Interviewer: The starting design is a nanobody against a bacterial zinc-binding protein.

Target: MGEMAKKVVVLACSGIGKTWGALARETAHELVERVRPGVATTICLPRLVINDPEARRLVLEHPVITLDGCPKACARKSVEVLGRKVEQALETIQFYMAHKDLKPDGVAQLNEAGLKLARVAADELAATVDRLAAGEKT

Starting nanobody: QVKLEESGGGLVQAGGSLRLSCAASGRTDALDAMGWFRQTPGKERELVAAIYMMYGNTHYADSVKGRFTISRDNAKSTVYLQMNSLKPEDTAVYYCAAFDMDENYDYWGPGTQVTVSS

Structure prediction before any mutation:
């Protein structure tokens, strides 16, 4: 590739046992797999916690969007401890507040409304991914 | 349990300003978001502005960006909506809303009428 790979790293909190964290993971998955494949990328958040060199390099060299489903802000804080300011730090409650007809529920698996909300949120984040990929230097 | 009470609505001339207040009482420390929605007869309720407690981020509907400002006074659990450069299209019932993520529960105020005359 003659161009630098244009990547935007989308990091979701773990989400286990929490609807709002599951929403974060599903939204990240939709971005990476459907909405902006090849541009949006993700990693398992624990790879930053164990200081995996490849995961750390991705986060240090590319723009980052974090998606957190609780006040602990695990995704955001995991990036910040590396000395990085997150380009876009989001709370998944924002997605629901904008789409009150799609109330997410479920623990391990989201209900139908929650899955649709993840798809809608990913669609709406496409422009942010595009801006960050076009305007960011690493 | 959380109770929401709006104030500050009323009649105003186009181009004028109003400030809505939403006082939250009860277990307000559990709230993850507060905001304002509006509804005209025959239409669905729409988000106007929200403030998210985790990061303090704000969000505005495109139709009100640059004219409306949401803010809060954490000491009093009160959220404000400053509405400037009002247009007849802003006429609606304005509802304060709050959300508790852990309980997955929406709280709504009774609503306050805002009427903008041309």
């Amino acid at each position: 590739m003659g161009e630098m790979a244009k990547k935007v790293v989308v990091l979701a909190c773990s989400g286990i046992g929490k609807t709002w964290g599951a929403l974060a993971r599903e939204t990240a998955h939709e971005l990476v797999e459907r909405v902006r494949p090849g541009v949006a990328t993700t990693i398992c958040l624990p790879r930053l916690v164990i200081n995996d060199p490849e995961a750390r390099r991705l986060v240090l060299e590319h723009p980052v969007i974090t998606l957190d489903g609780c006040p602990k802000a695990c995704a955001r804080k995991s990036v910040e401890v590396l000395g990085r300011k997150v380009e876009q730090a989001l709370e998944t409650i924002q997605f629901y507040m904008a789409h009150k007809d799609l109330k997410p529920d479920g623990v391990a698996q989201l209900n139908e409304a929650g899955l649709k909300l993840a798809r809608v949120a990913a669609d709406e984040l496409a422009a942010t991914v595009d801006r960050l990929a076009a305007g960011e230097k690493t | 349990q959380v109770k929401l009470e709006e104030s500050g609505g009323g009649l105003v001339q186009a181009g004028g300003s109003l400030r809505l207040s939403c006082a939250a009482s009860g277990r307000t420390d559990a709230l993850d978001a507060m905001g304002w929605f509006r509804q005209t007869p025959g239409k669905e309720r729409e988000l106007v502005a929200a403030i998210y407690m985790m990061y303090g981020n704000t969000h505005y509907a495109d139709s009100v960006k640059g004219r409306f400002t949401i803010s809060r006074d954490n000491a009093k659990s009160t959220v404000y909506l400053q509405m400037n450069s009002l247009k007849p299209e802003d006429t609606a019932v304005y509802y304060c809303a709050a959300f508790d993520m852990d309980e997955n529960y929406d709280y709504w105020g009774p609503g306050t009428q805002v009427t903008v005359s041309s």

How does it sit?

Designer: All structures and outcomes here are computed predictions, not assay results. Numbering is sequential along each chain, with no antibody scheme. The binder's Ala33, Phe37, Leu47, Tyr52 and Phe99 cover the target helix bearing Ile93 and Met97. CDR2 lies along target Glu91, while CDR3 reaches target Trp20, Lys100 and Lys103.

Interviewer: Does editing methionine 54 to asparagine, in CDR2, sacrifice binding strength?

Designer: No, predicted strength is roughly preserved. Asparagine loses target Cys70 but still touches Pro71 and hydrogen-bonds to Glu91, which may suffice. Without a gain, the starting design remains the incumbent, the best so far.

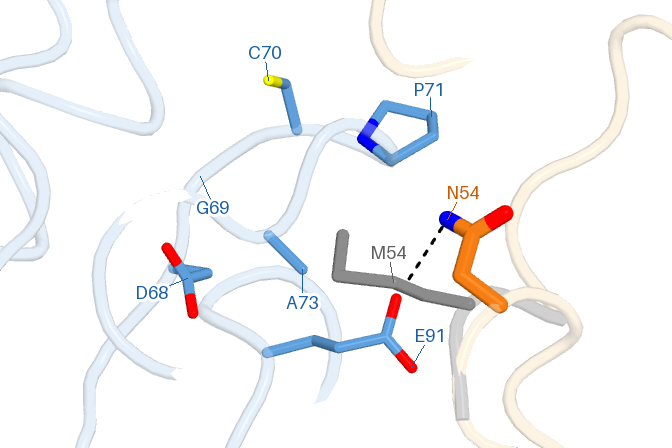
Methionine 54 to asparagine near target Pro71 and Glu91, with the old side chain gray, the new orange and the target blue. These views use one predicted model apiece and draw its polar contacts as dashes; only those that persist from model to model count as bonds in the text.

Interviewer: What is the impact of alanine 33 to arginine, in CDR1?

Designer: Predicted binding decreases sharply, and the binder cannot be placed reliably. Alanine nestles against target Ile93 and Met97, where a long, charged side chain probably cannot fit.

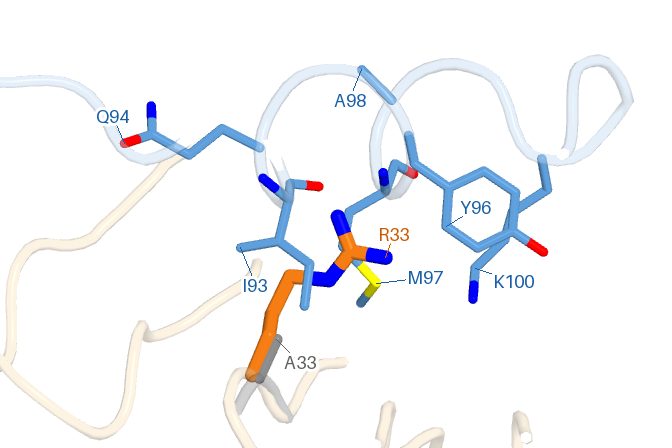
Alanine 33 to arginine, overlaid on the earlier pose, near target Ile93 and Met97.

Interviewer: Is binding diminished with tyrosine 52 to glycine plus glycine 56 to aspartate?

Designer: Yes, predicted binding is diminished. The ring lies against target Ile93, Gln94 and Met97, and glycine cannot fill that space. Position 56 only grazes target Glu91 either way. Lost packing seems the likelier cause, but these CDR2 edits are not separated.

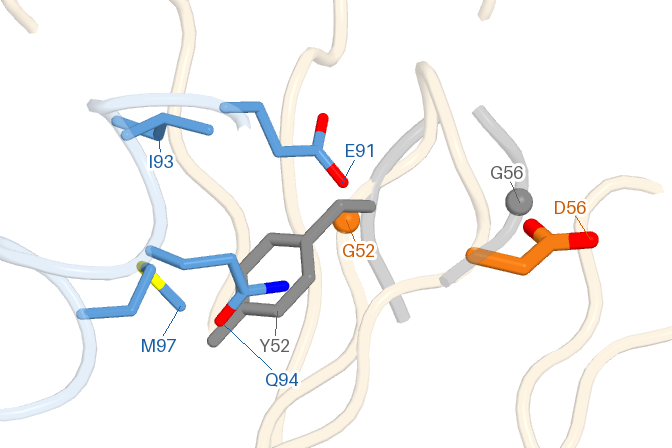
Tyrosine 52 to glycine and glycine 56 to aspartate, near target Glu91, Ile93 and Met97.

Interviewer: Does asparagine 57 to valine, with methionine 101 to tyrosine, sacrifice strength?

Designer: Yes, predicted strength falls greatly, with no dependable placement. In the incumbent, Asn57 hydrogen-bonds to the backbone of target Ala89, and Met101 rests against target Trp20 and Ile93. Valine's side chain cannot make that bond and tyrosine may crowd its site, so either could be responsible.

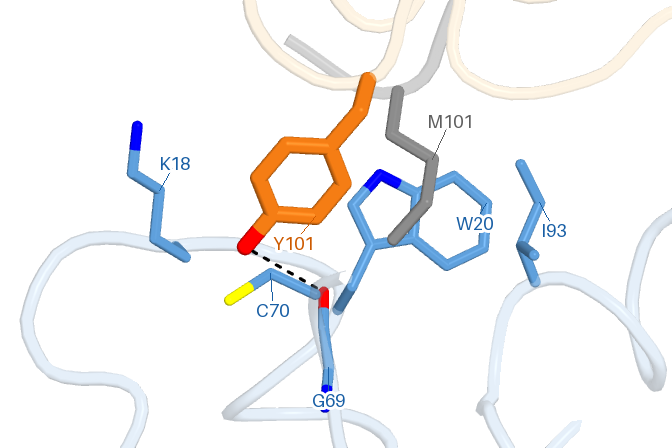
Methionine 101 to tyrosine, near target Trp20 and Ile93.

Interviewer: How does tyrosine 55 to phenylalanine, in CDR2, affect binding?

Designer: Predicted strength increases, and this becomes the incumbent. The ring keeps its contacts with target Ala73, Arg76, Ala89, Leu90 and Glu91, and now touches Asp68 instead of hydrogen-bonding to it. Perhaps that bond does not repay the cost of stripping water from the hydroxyl.

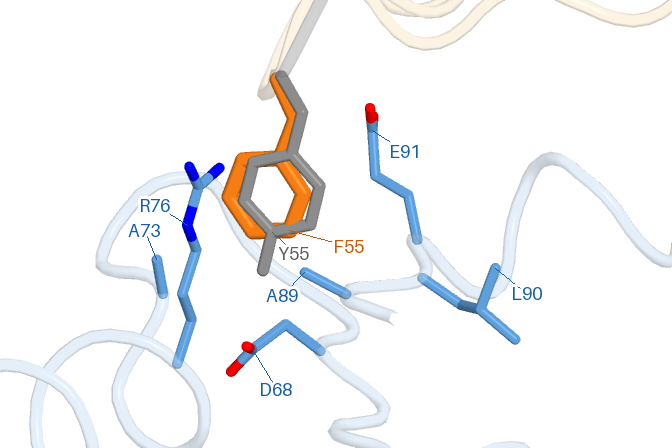
Tyrosine 55 to phenylalanine, near target Asp68, Ala73 and Arg76.

Interviewer: Is binding diminished by phenylalanine 99 to isoleucine, in CDR3?

Designer: No, it is predicted to be about the same, so the incumbent stays. Isoleucine gives up target Trp20 and Lys103, keeps Ile93 and Tyr96, and adds Met97. One hydrophobic shape apparently substitutes for another.

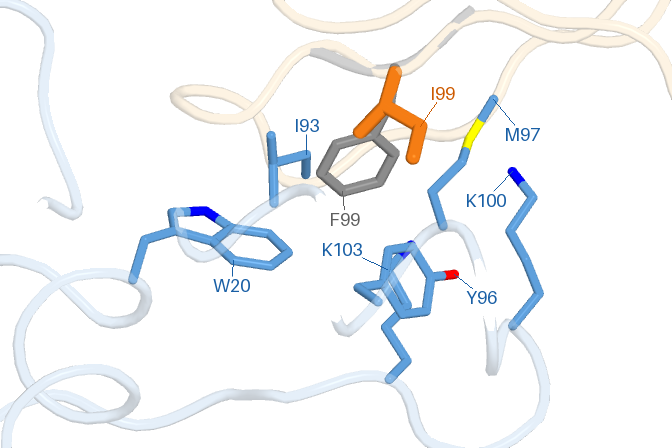
Phenylalanine 99 to isoleucine, near target Ile93, Tyr96 and Met97.

Interviewer: Does asparagine 104 to aspartate, also in CDR3, cost strength?

Designer: Yes, predicted strength is sacrificed. Aspartate gains a salt bridge to target Lys103 but loses the hydrogen bond to the backbone of Pro104, plausibly because it lacks asparagine's donor group. Binder Met101 also loses its backbone bond to target Trp20.

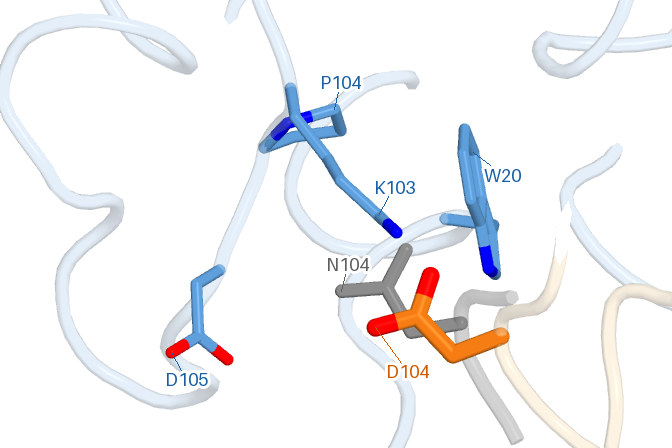
Asparagine 104 to aspartate, near target Lys103 and Pro104.

Interviewer: Identify the impact of phenylalanine 55 to tyrosine together with tyrosine 105 to glutamate.

Designer: Computed strength decreases. Tyr55 regains the bond to target Asp68 but loses contact with Leu90, while position 105 only brushes target Lys103 before and after. Undoing the earlier gain is the likely cause, though this step alone cannot show it.

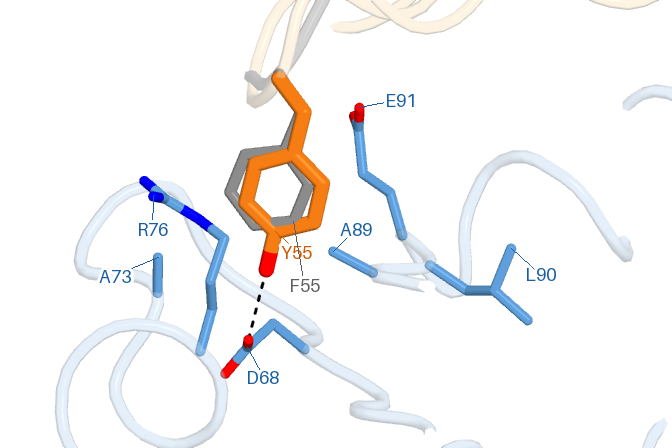
Phenylalanine 55 to tyrosine, near target Asp68 and Leu90.

Interviewer: Is binding diminished with aspartate 32 to leucine and aspartate 106 to tyrosine?

Designer: Yes, predicted binding is greatly diminished. In CDR1, Leu32 gains packing against target Trp20, Pro71 and Ile93. In CDR3, Tyr106 touches target Met97 but forfeits aspartate's salt bridges to Lys100 and Lys103 and its hydrogen bond to Tyr96. Those losses may outweigh the new packing, although either edit could contribute.

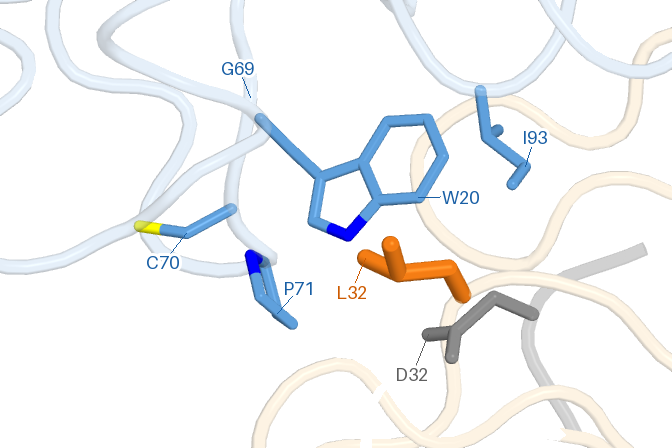
Aspartate 32 to leucine, near target Trp20, Pro71 and Ile93.

Interviewer: Does phenylalanine 55 to glycine sacrifice strength?

Designer: Yes, modelled strength drops. Glycine makes no lasting contact where the ring was, and neighbouring Met54 loses its hold on target Cys70 and Glu91. The ring probably steadies this part of CDR2 as well as filling space.

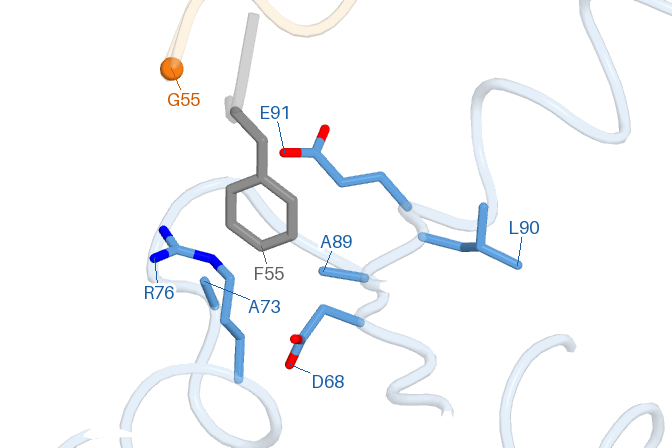
Phenylalanine 55 to glycine, near target Ala73, Leu90 and Glu91.

Interviewer: What does aspartate 106 to asparagine do to binding?

Designer: Predicted strength decreases steeply. Asparagine is nearly the same size and hydrogen-bonds to target Tyr96 and Lys100, but the salt bridges to Lys100 and Lys103 vanish. With shape so little changed, this step points to the negative charge itself.

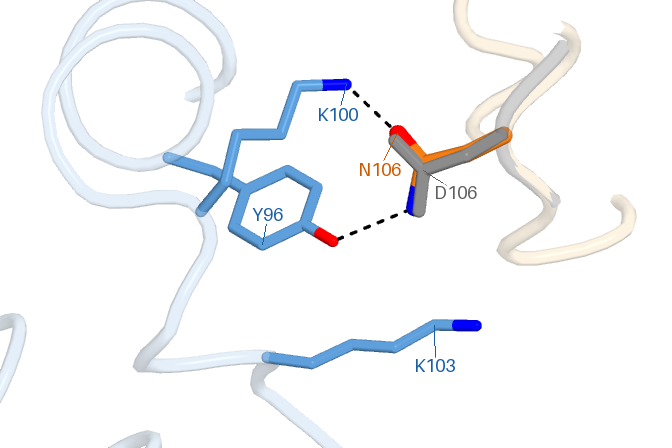
Aspartate 106 to asparagine, near target Tyr96, Lys100 and Lys103.

Interviewer: Is binding diminished by asparagine 57 to arginine?

Designer: Yes, it is predicted to weaken. Asparagine hydrogen-bonds to target Gln94 and the backbone of Ala89, whereas arginine merely skims Ala89 and Glu91. It is probably too long for the same geometry.

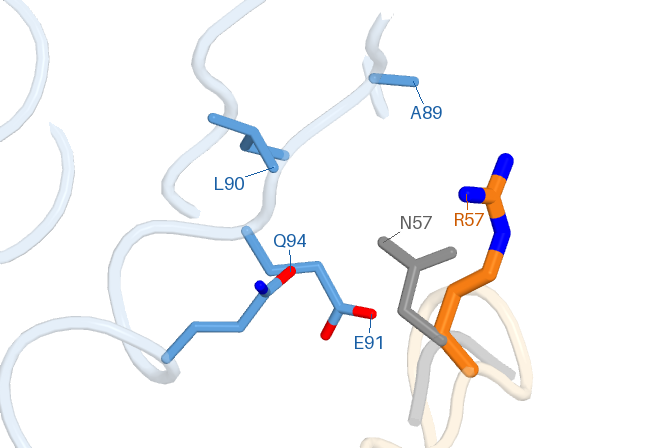
Asparagine 57 to arginine, near target Ala89 and Gln94.

Interviewer: Does tyrosine 52 to tryptophan, with phenylalanine 55 to histidine, sacrifice strength?

Designer: Yes, the predicted loss is large. Trp52 keeps target Ile93 but trades Gln94 and Met97 for Pro71 and Glu91. His55 leaves phenylalanine's site for target Pro71, and the backbone bonds from binder positions 54 and 55 to Glu91 disappear. A bulkier ring and a more polar one seem jointly to displace CDR2.

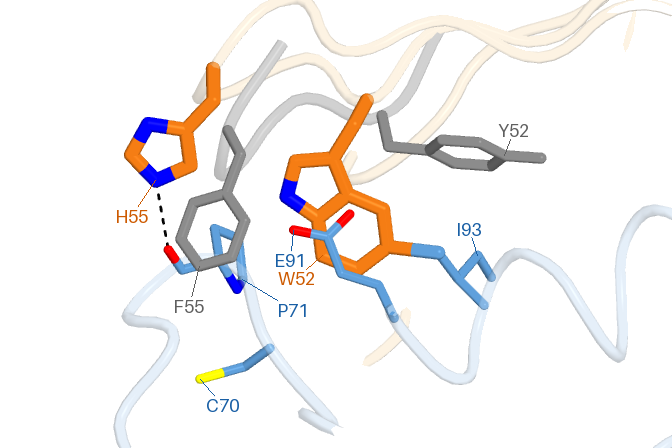
Tyrosine 52 to tryptophan and phenylalanine 55 to histidine near target Pro71 and Glu91, with the old binder overlaid on the new pose.

Interviewer: What is the impact of tyrosine 105 to glutamate alone?

Designer: Predicted strength is essentially unaffected, and the incumbent stays. Either residue makes only glancing contact with target Lys103. This suggests that the loss in the earlier pairing comes from restoring tyrosine at 55.

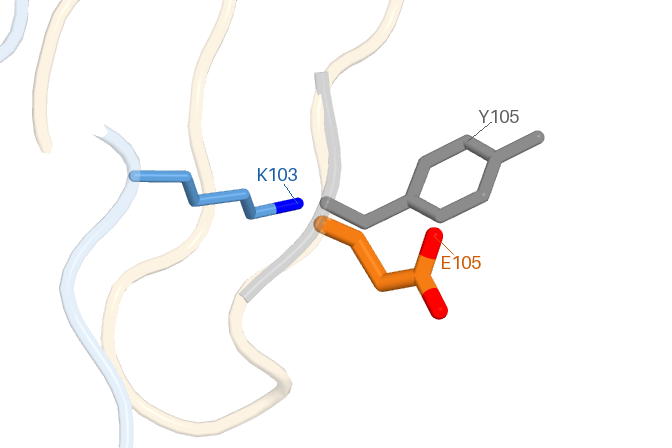
Tyrosine 105 to glutamate, near target Lys103.

Interviewer: Is binding diminished with methionine 34 to valine and methionine 53 to tyrosine?

Designer: No, predicted binding is enhanced, and both edits join the incumbent. Val34 in CDR1 comes just within reach of target Met97, and position 53 in CDR2 still only grazes target Glu91. Binder Ala33 regains contact with target Ile93, lost when Phe55 arrived. The loops may settle better, but direct contacts explain little, and neither edit can be credited alone.

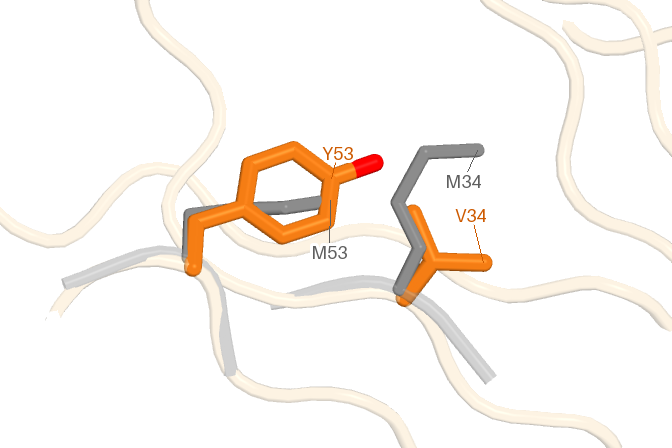
Methionine 34 to valine and methionine 53 to tyrosine, with no target residue close enough to draw.

Interviewer: Does phenylalanine 55 to tyrosine, with asparagine 57 to threonine, sacrifice strength?

Designer: Yes, computed strength falls. Tyr55 lacks phenylalanine's contacts with target Asp68, Ala89 and Leu90, and Thr57 loses the hydrogen bonds to target Ala89 and Gln94. Earlier steps suggest both edits contribute.

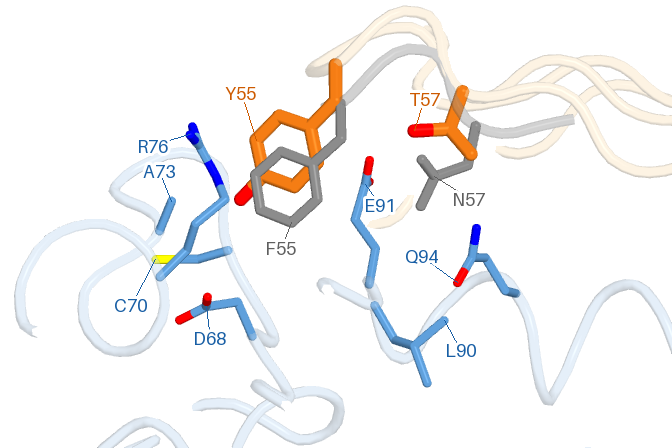
Phenylalanine 55 to tyrosine and asparagine 57 to threonine, near target Asp68, Leu90 and Gln94.

Interviewer: Which design is best overall?

Designer: The one carrying tyrosine 55 to phenylalanine, methionine 34 to valine and methionine 53 to tyrosine. It is predicted to bind far better than the start, with a confidently modelled interface.

Final nanobody: QVKLEESGGGLVQAGGSLRLSCAASGRTDALDAVGWFRQTPGKERELVAAIYYMFGNTHYADSVKGRFTISRDNAKSTVYLQMNSLKPEDTAVYYCAAFDMDENYDYWGPGTQVTVSS

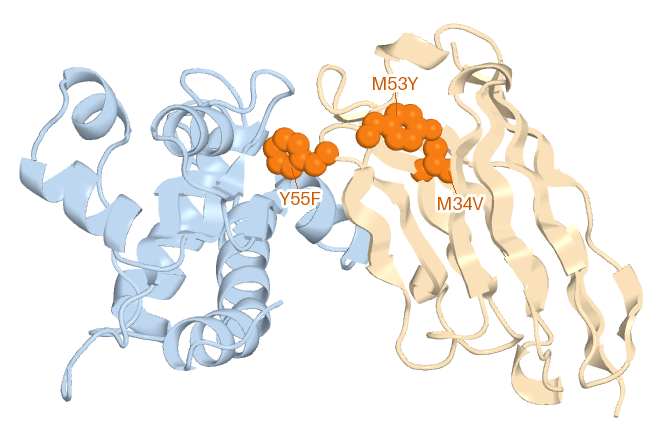
The final complex, with the target pale blue, the binder pale orange and the side chains that differ from the start as orange spheres.

Interviewer: What does this target want from a binder?

Designer: The predictions favor a negative charge at binder position 106, facing target Lys100 and Lys103, and a nonpolar aromatic ring at 55, beside target Ala73 and Leu90. They favor asparagines at 57 and 104 for bonding to the target's backbone. Against the helix, they suggest keeping 33 small, 52 a tyrosine and 99 hydrophobic. Val34 and Tyr53 are favored as a pair, while 54 and 105 tolerate the replacements tried.

They argue against neutralizing 106, putting arginine at 33 or 57, making 104 acidic, and removing the ring at 55 or adding a hydroxyl to it.